The target is the mini-circle protein of Actinomycetes.

Target sequence: MTAHDPRRFGPMTAPERETLDHWVDFYRQSLLLKIDGLGPDQLCRRSVPPSTMSPIGLVRHLTEVEAYWLREVLLDEEQPDLYCTVTSREGDFDDVDPATAGADVERYRAELVATRAAQASWTDLDGPVRGLRRGETVNLRWILSHLIEEYARHLGHLDLLREAIDGRTGY

Starting nanobody binder, numbered sequentially: QLQLVESGGGLVQAGGSLRLSCTASGSVKQMGWFRQGPGKEREFVAVIKVSSGSTYYVDSVKGRFTISRDNAKNTLYLQMNSLKSEDTAVYYCAASRSYVPVRRLYWGKGTRVTVSS

Backbone model:
């Protein structure tokens, strides 16, 4: 753990919506903490072979996960291509580059401004959201629960990647 | 469950034109064309985003091929003009139910285009 950890556990008795929002935001902060102090070459390092995952690859992936669930699905918004395209379908992990790794982190931060606003604009956990997941109806409860699962799984991956790079560990 | 049905392939002389069609059985966010020439890997040709109509083409077909879509019919078209022998391939319709991220593509069976000199 770094000395500068802004994360807080919220009240453990909060209503469901507040609890789901808190865990998603806790993990957003966790992602940034777990890459803190890595230089551009380290951010791009695929440190656990044979996996092609790297710390910056996970940042790029979660940027797209945020945009997909909280803008395309929640609000039915068309998004510009980010990293995964018809010509590079795993471009989030495959196309990492030390020269642009810093810009990738800043893009994640910028996406969070948009996705937090989108998330706050939707109050109903149960009714169908505006868009569809692969042609199927979903609600906000499912989206937030899945985001928690996406982050928890990938932060576990990141912990192993980080430890292999410089020995740093922590929750 | 999403099905894509192509049509319009055939034999055509170099310099000629051909129009391919692909109808999707359900809602899609992007549609496009890929092709596989003899002994080659499948390569991207063109894509259109359903909502905005934005298009993107591989350089080798720019100015000769036009991708378009009739949204009411859920049908994708590829107008191929000034055909060359190197355009000979099986052409595959592809679709995604997502603008971002494009991890899963649905594929048609393909339609064969042969360009003779």
């Amino acid at each position: 753990m770094t000395a500068h950890d802004p994360r807080r556990f919220g009240p453990m008795t909060a209503p469901e919506r507040e609890t789901l929002d808190h865990w998603v935001d806790f993990y957003r902060q966790s992602l940034l903490l777990k890459i803190d102090g890595l230089g551009p070459d380290q951010l791009c390092r695929r440190s656990v072979p044979p996996s092609t995952m790297s710390p910056i690859g996970l940042v790029r992936h979660l940027t797209e996960v945020e945009a997909y669930w909280l803008r395309e699905v929640l609000l039915d918004e068309e998004q510009p291509d980010l990293y995964c395209t018809v010509t590079s379908r795993e471009g989030d992990f495959d196309d990492v580059d030390p020269a642009t790794a810093g810009a990738d982190v800043e893009r994640y931060r910028a996406e969070l401004v948009a996705t937090r606003a989108a998330q706050a604009s939707w109050t109903d956990l149960d009714g169908p959201v505006r868009g569809l997941r692969r042609g199927e109806t979903v609600n906000l409860r499912w989206i937030l629960s899945h985001l928690i699962e996406e982050y928890a799984r990938h932060l576990g991956h990141l912990d192993l990647l980080r430890e292999a790079i410089d020995g740093r560990t922590g929750y | 469950q999403l099905q894509l049905v192509e049509s319009g392939g055939g034999l055509v002389q170099a310099g000629g034109s051909l129009r391919l069609s692909c109808t999707a059985s359900g809602s899609v966010k992007q549609m496009g064309w890929f092709r596989q020439g003899p002994g080659k890997e499948r390569e991207f040709v063109a894509v259109i985003k359903v909502s905005s109509g934005s298009t993107y083409y591989v350089d080798s077909v720019k100015g000769r091929f036009t991708i378009s879509r009739d949204n009411a019919k859920n049908t994708l078209y590829l107008q191929m003009n000034s055909l060359k022998s190197e355009d000979t391939a099986v052409y595959y319709c592809a679709a995604s139910r997502s603008y971002v991220p494009v991890r899963r593509l649905y594929w048609g069976k393909g339609t064969r285009v042969t360009v003779s000199s």

All structures and binding outcomes here are computed predictions, not measurements.

Q: Binder Arg97 rests against target Arg134. Assume leucine takes its place. Is binding predicted to drop?

A: No, it is predicted to rise sharply, and this variant becomes the running best. Leucine keeps the contact, probably without the repulsion between two positive charges. Binder Val100 and Val102 also gain contacts with target Leu82 and Arg89, respectively.

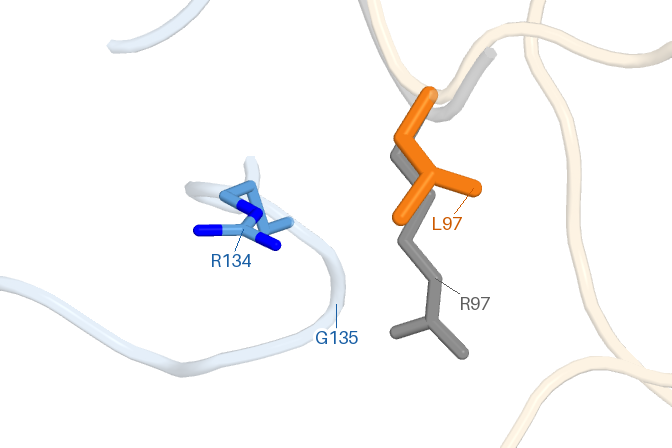
Leucine (orange) in place of Arg97 (gray), with target Arg134 and Gly135 in blue. These views use one predicted model apiece and draw its polar contacts as dashes; the discussion ignores those that don't recur across predictions.

Q: Binder Tyr99 lies against target Glu72 and Glu78, its backbone hydrogen-bonded to the former. What happens to affinity with aspartate in its place?

A: Predicted affinity falls steeply. No reliable pose emerges, but a small acid between two glutamates would likely lose packing and add repulsion.

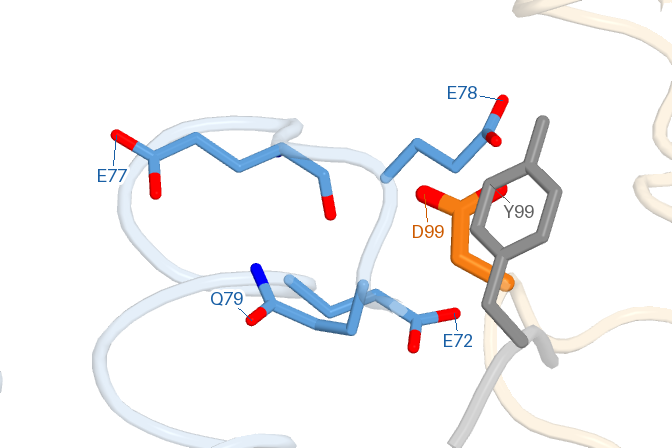
Aspartate in place of Tyr99, overlaid on the earlier pose, with target Glu72 and Glu78.

Q: Binder Lys49 touches target Glu78, hydrogen-bonds to the Gln79 backbone and forms a salt bridge with Asp81. Should asparagine here be considered a gain-of-binding change?

A: No, predicted binding is far weaker. The pose is uncertain, though a short, neutral side chain could not preserve the salt bridge.

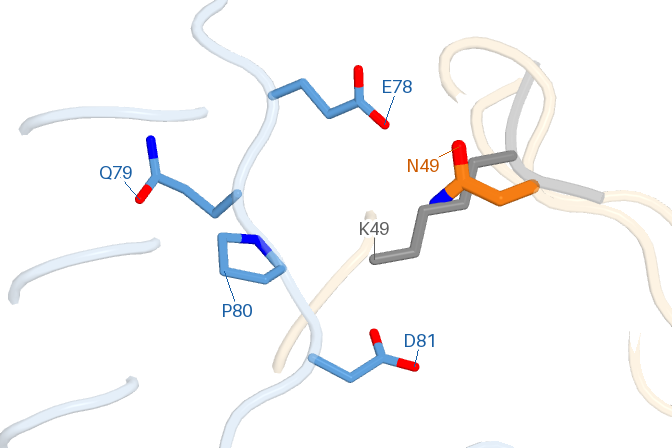
Asparagine in place of Lys49, with target Glu78, Gln79 and Asp81.

Q: Binder Val102 nestles against target Thr85, Val86 and Arg89 and pairs backbone to backbone with Cys84. Claim: a tyrosine variant binds about as well as the running best. True or false?

A: False; it is predicted to bind far worse. Of those contacts, only Arg89 remains. The ring probably cannot fit close against this target loop.

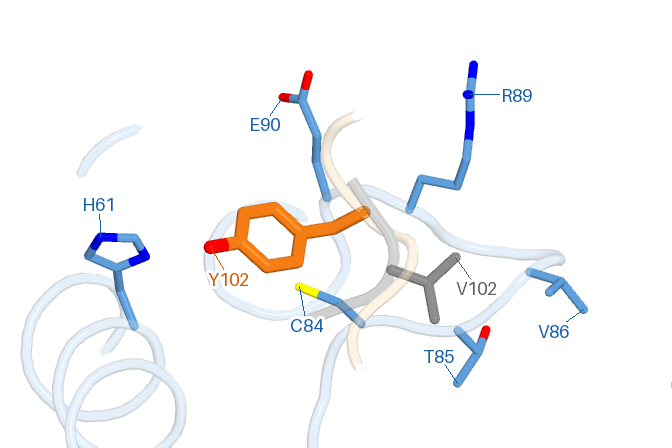
Tyrosine in place of Val102, with target Cys84, Thr85, Val86 and Arg89.

Q: Binder Arg103 hydrogen-bonds to target His61 and forms a salt bridge with Asp92. Assume asparagine replaces it. Is binding predicted to drop?

A: Yes, it is predicted to drop. Asparagine instead touches target Arg134 and bonds through its backbone to Arg89, apparently a poor exchange for arginine's reach and charge.

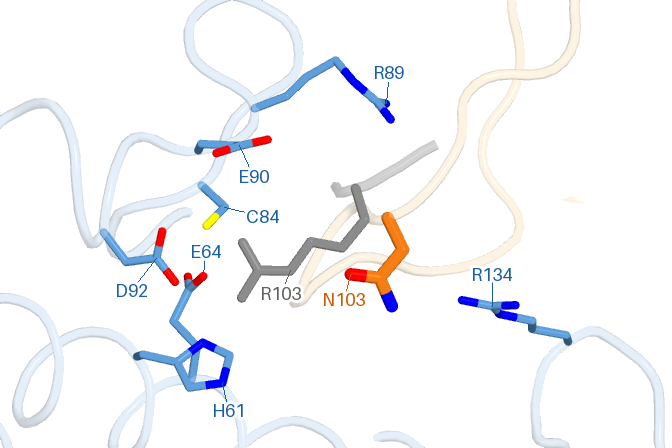
Asparagine in place of Arg103, with target His61, Arg89, Asp92 and Arg134.

Q: What happens to affinity with phenylalanine in place of binder Val102, which hugs the target loop from Cys84 to Arg89?

A: Modelled affinity falls sharply. Phenylalanine touches target Val86 and Arg89 but loses Thr85 and the backbone bond to Cys84. Since tyrosine fares similarly, bulk is the likely problem.

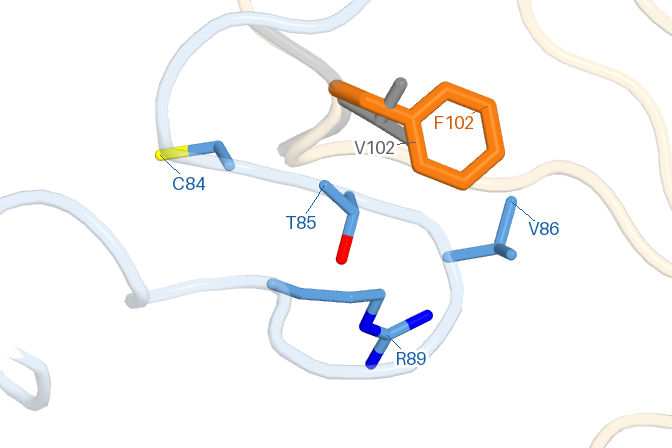
Phenylalanine in place of Val102, with target Cys84, Thr85, Val86 and Arg89.

Q: Binder Ser52 hydrogen-bonds to target Glu78 through both backbone and side chain. Should asparagine in its place count as a gain?

A: No, it brings a large predicted loss. Asparagine makes no lasting contact, and binder Lys49 loses its hold on target Glu78 and Gln79. New hydrogen bonds from binder Ser51 and Ser98 apparently cannot compensate.

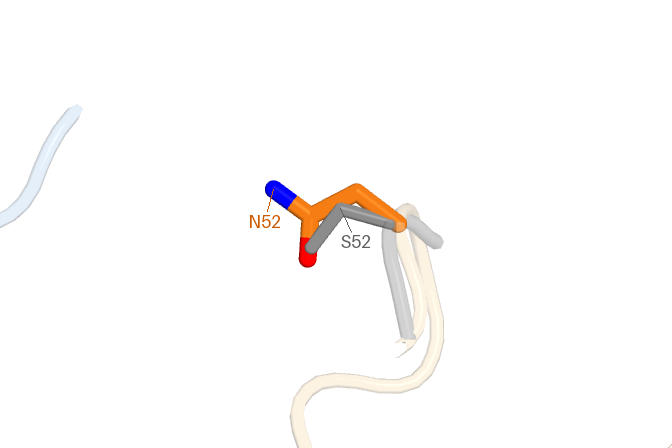
Asparagine in place of Ser52, with the old binder overlaid on the new pose.

Q: Binder Leu105 leans on target Arg89. Claim: lysine here leaves binding about equal. True or false?

A: False; predicted binding is far worse. There is no dependable pose to inspect, but a positive charge would plausibly repel that arginine.

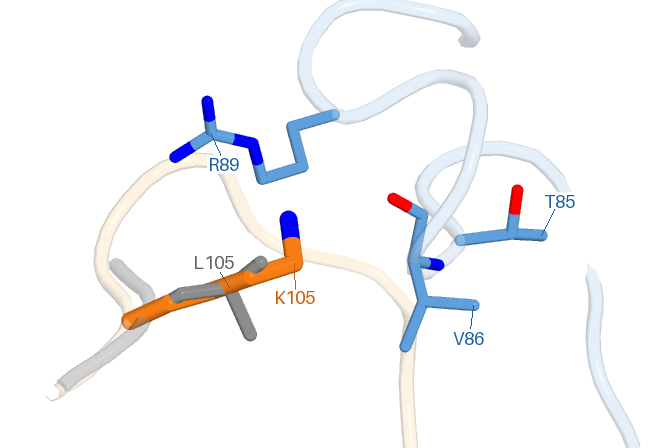
Lysine in place of Leu105, overlaid on the earlier pose, with target Val86 and Arg89.

Q: Binder Ser98 touches target Tyr68, and binder Arg104 sits near the like charge of target Arg134. Assume valine replaces Ser98 and aspartate replaces Arg104. Is binding predicted to drop?

A: No, it is predicted to rise, and both changes join the running best. Valine keeps the Tyr68 contact, while aspartate only grazes target Arg89 and Arg134. Better nonpolar packing or reduced repulsion could be responsible; neither change is tested alone.

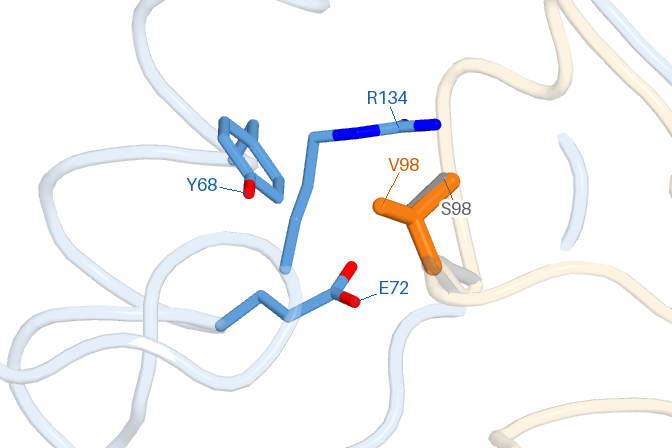
Valine in place of Ser98, with target Tyr68, Glu72 and Arg134.

Q: Binder Lys49 engages target Glu78, Gln79 and Asp81, while binder Leu97 meets target Arg134. What happens with tyrosine in place of Lys49 and proline in place of Leu97?

A: Predicted affinity falls greatly, and the pose is unresolved. Tyrosine cannot form the salt bridge and proline may distort the binder's loop, but their effects cannot be separated.

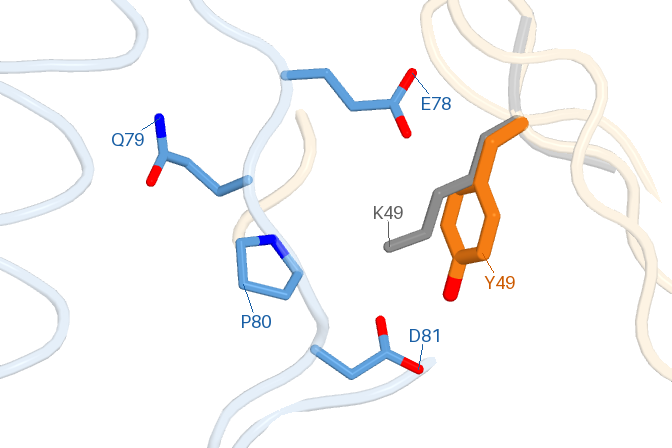
Tyrosine in place of Lys49, overlaid on the earlier pose, with target Glu78, Gln79 and Asp81.

Q: Should phenylalanine in place of binder Ser52, a hydrogen-bond partner of target Glu78, be considered a gain-of-binding change?

A: No, computed binding is much weaker. The backbone bond survives and the ring lies against the glutamate, suggesting that serine's hydroxyl bond is what is missed.

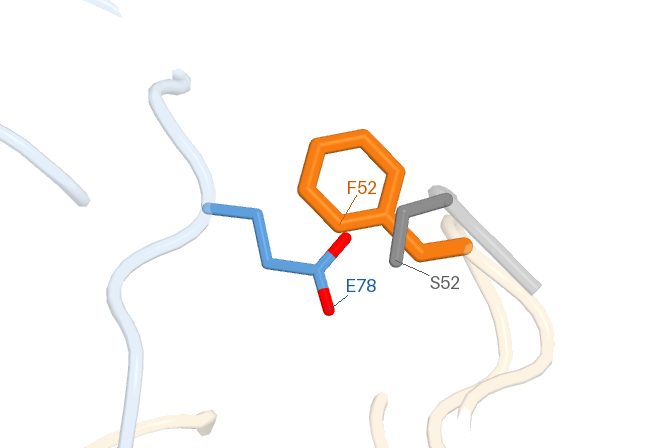
Phenylalanine in place of Ser52, with target Glu78.

Q: Binder Pro101 contacts target Glu64, Tyr68 and Cys84. Claim: an arginine variant and the running best bind about equally. True or false?

A: False; the variant is predicted to bind better and becomes the running best. Arginine lies along target Glu64, Val65 and Tyr68, forms a salt bridge with Glu150 and hydrogen-bonds through its backbone to Glu64. Proline lacks the backbone NH for such a bond, which may explain the gain.

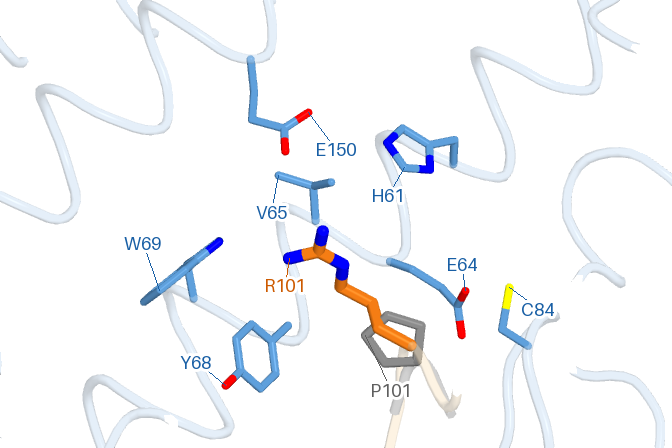
Arginine in place of Pro101, with target Glu64, Val65, Tyr68 and Glu150.

Q: Binder Ser52 bonds to target Glu78, and binder Tyr99 now touches target Glu72, Glu78 and Gln79. Assume arginine replaces Ser52 and valine replaces Tyr99. Is binding predicted to drop?

A: Yes, a drop is predicted. Both backbone bonds persist and arginine touches Glu78, but the serine hydroxyl bond and tyrosine packing disappear. Either loss could matter.

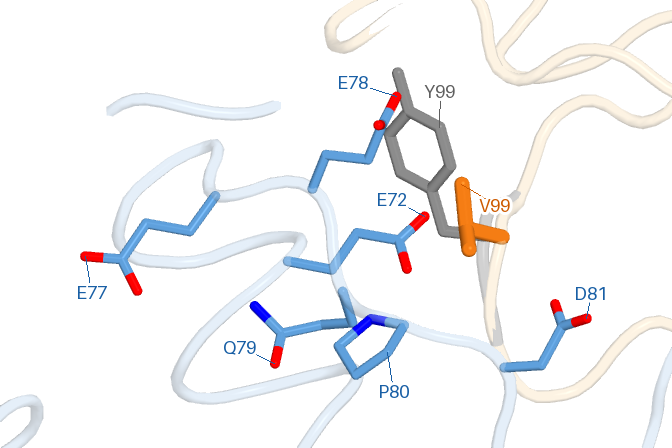
Valine in place of Tyr99, with target Glu72, Glu78 and Gln79.

Q: Binder Arg101 engages target Glu64, Val65, Tyr68 and Glu150. What happens to affinity with threonine in its place?

A: Predicted affinity holds about steady, and the running best keeps arginine. Threonine still touches Glu64 and Tyr68 and retains the backbone bond, so that bond probably matters more than the lost salt bridge.

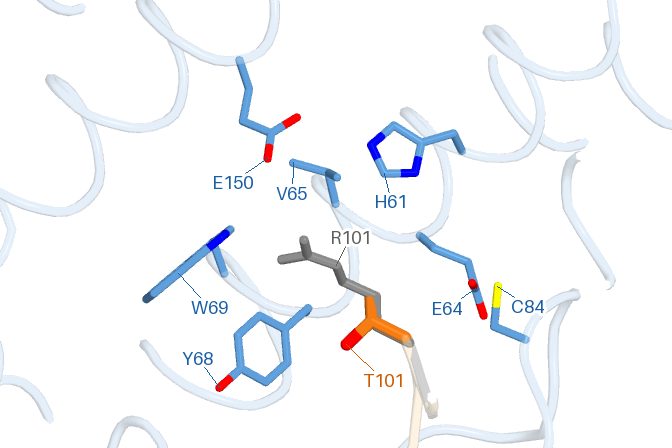
Threonine in place of Arg101, with target Glu64, Tyr68 and Glu150.

Q: Binder Arg101 and Val102 bond through their backbones to target Glu64 and Cys84, respectively. Should glutamine in place of Arg101, with tyrosine in place of Val102, count as a gain?

A: No, the predicted loss is large. Both residues still touch the target, and tyrosine hydrogen-bonds to its Val86 backbone, but both original backbone bonds and the Glu150 salt bridge vanish. Tyrosine alone is already costly, so glutamine's share is unclear.

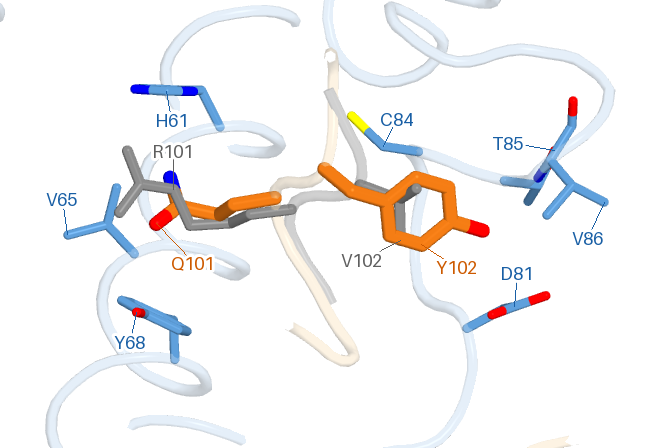
Glutamine and tyrosine in place of Arg101 and Val102, with target Val65, Tyr68, Cys84 and Val86.

Q: Claim: valine in place of binder Lys49, which contacts target Glu78, Gln79 and Asp81, leaves binding about equal. True or false?

A: False; it is predicted to bind far worse. Valine merely brushes Glu78. Like asparagine, it presumably lacks the length and charge this acidic loop favors.

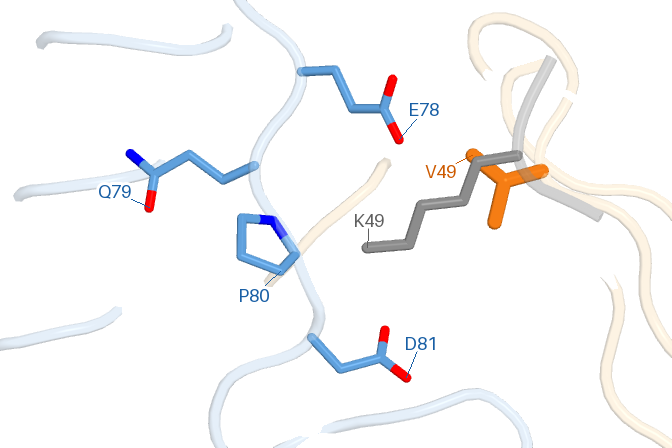
Valine in place of Lys49, with target Glu78, Gln79 and Asp81.

Q: Binder Tyr99 and Val100 both bond through their backbones to target Glu72, and between them touch Tyr68, Glu78, Gln79 and Leu82. Assume histidine replaces Tyr99 and methionine replaces Val100. Is binding predicted to drop?

A: Yes, it is predicted to drop steeply. Either change might disturb the packing, but without a trustworthy pose the cause stays open.

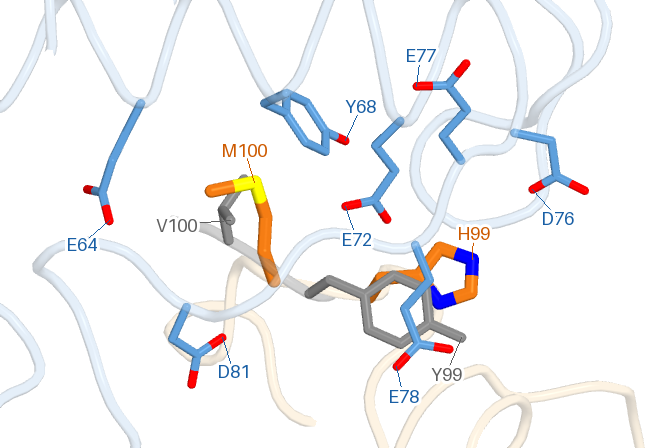
Histidine and methionine in place of Tyr99 and Val100, with target Tyr68, Glu72 and Glu78.

Q: Which design ranks best overall?

A: The one with leucine in place of Arg97, valine in place of Ser98, arginine in place of Pro101 and aspartate in place of Arg104. It is predicted to bind far better than the start, with a confidently modelled interface.

Its sequence: QLQLVESGGGLVQAGGSLRLSCTASGSVKQMGWFRQGPGKEREFVAVIKVSSGSTYYVDSVKGRFTISRDNAKNTLYLQMNSLKSEDTAVYYCAASLVYVRVRDLYWGKGTRVTVSS

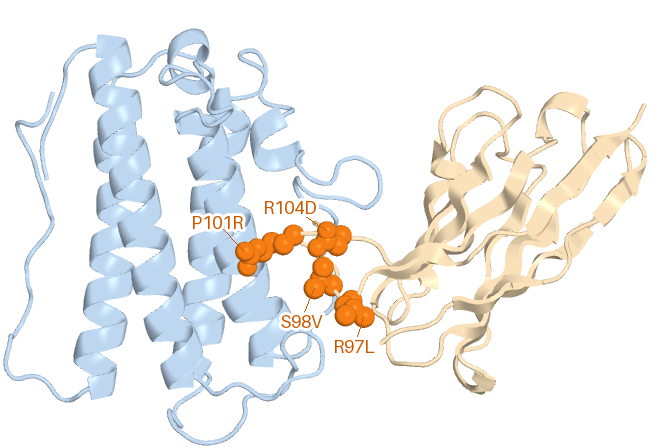
The final complex, with the target pale blue, the binder pale orange and the changed side chains as orange spheres.

Q: What does this target want from a binder?

A: The predictions favor an interface carried by binder residues 97 to 103, together with 49, 52 and 105. Long, positive side chains suit 49 and 103, opposite target Asp81 and Asp92. Serine's small hydroxyl suits 52, and tyrosine's ring suits 99, both facing target Glu78. Leucine is preferred at 97 and 105, beside target arginines. Compact valine fits 102 and also serves at 98 and 100, though neither is tested alone. Position 101 accepts arginine or threonine, apparently for the backbone bond to target Glu64.

The predictions argue against positive charge at binder 97, 105 and possibly 104, aspartate at 99, aromatic bulk at 102, larger residues at 52, and short, neutral ones at 49 or 103.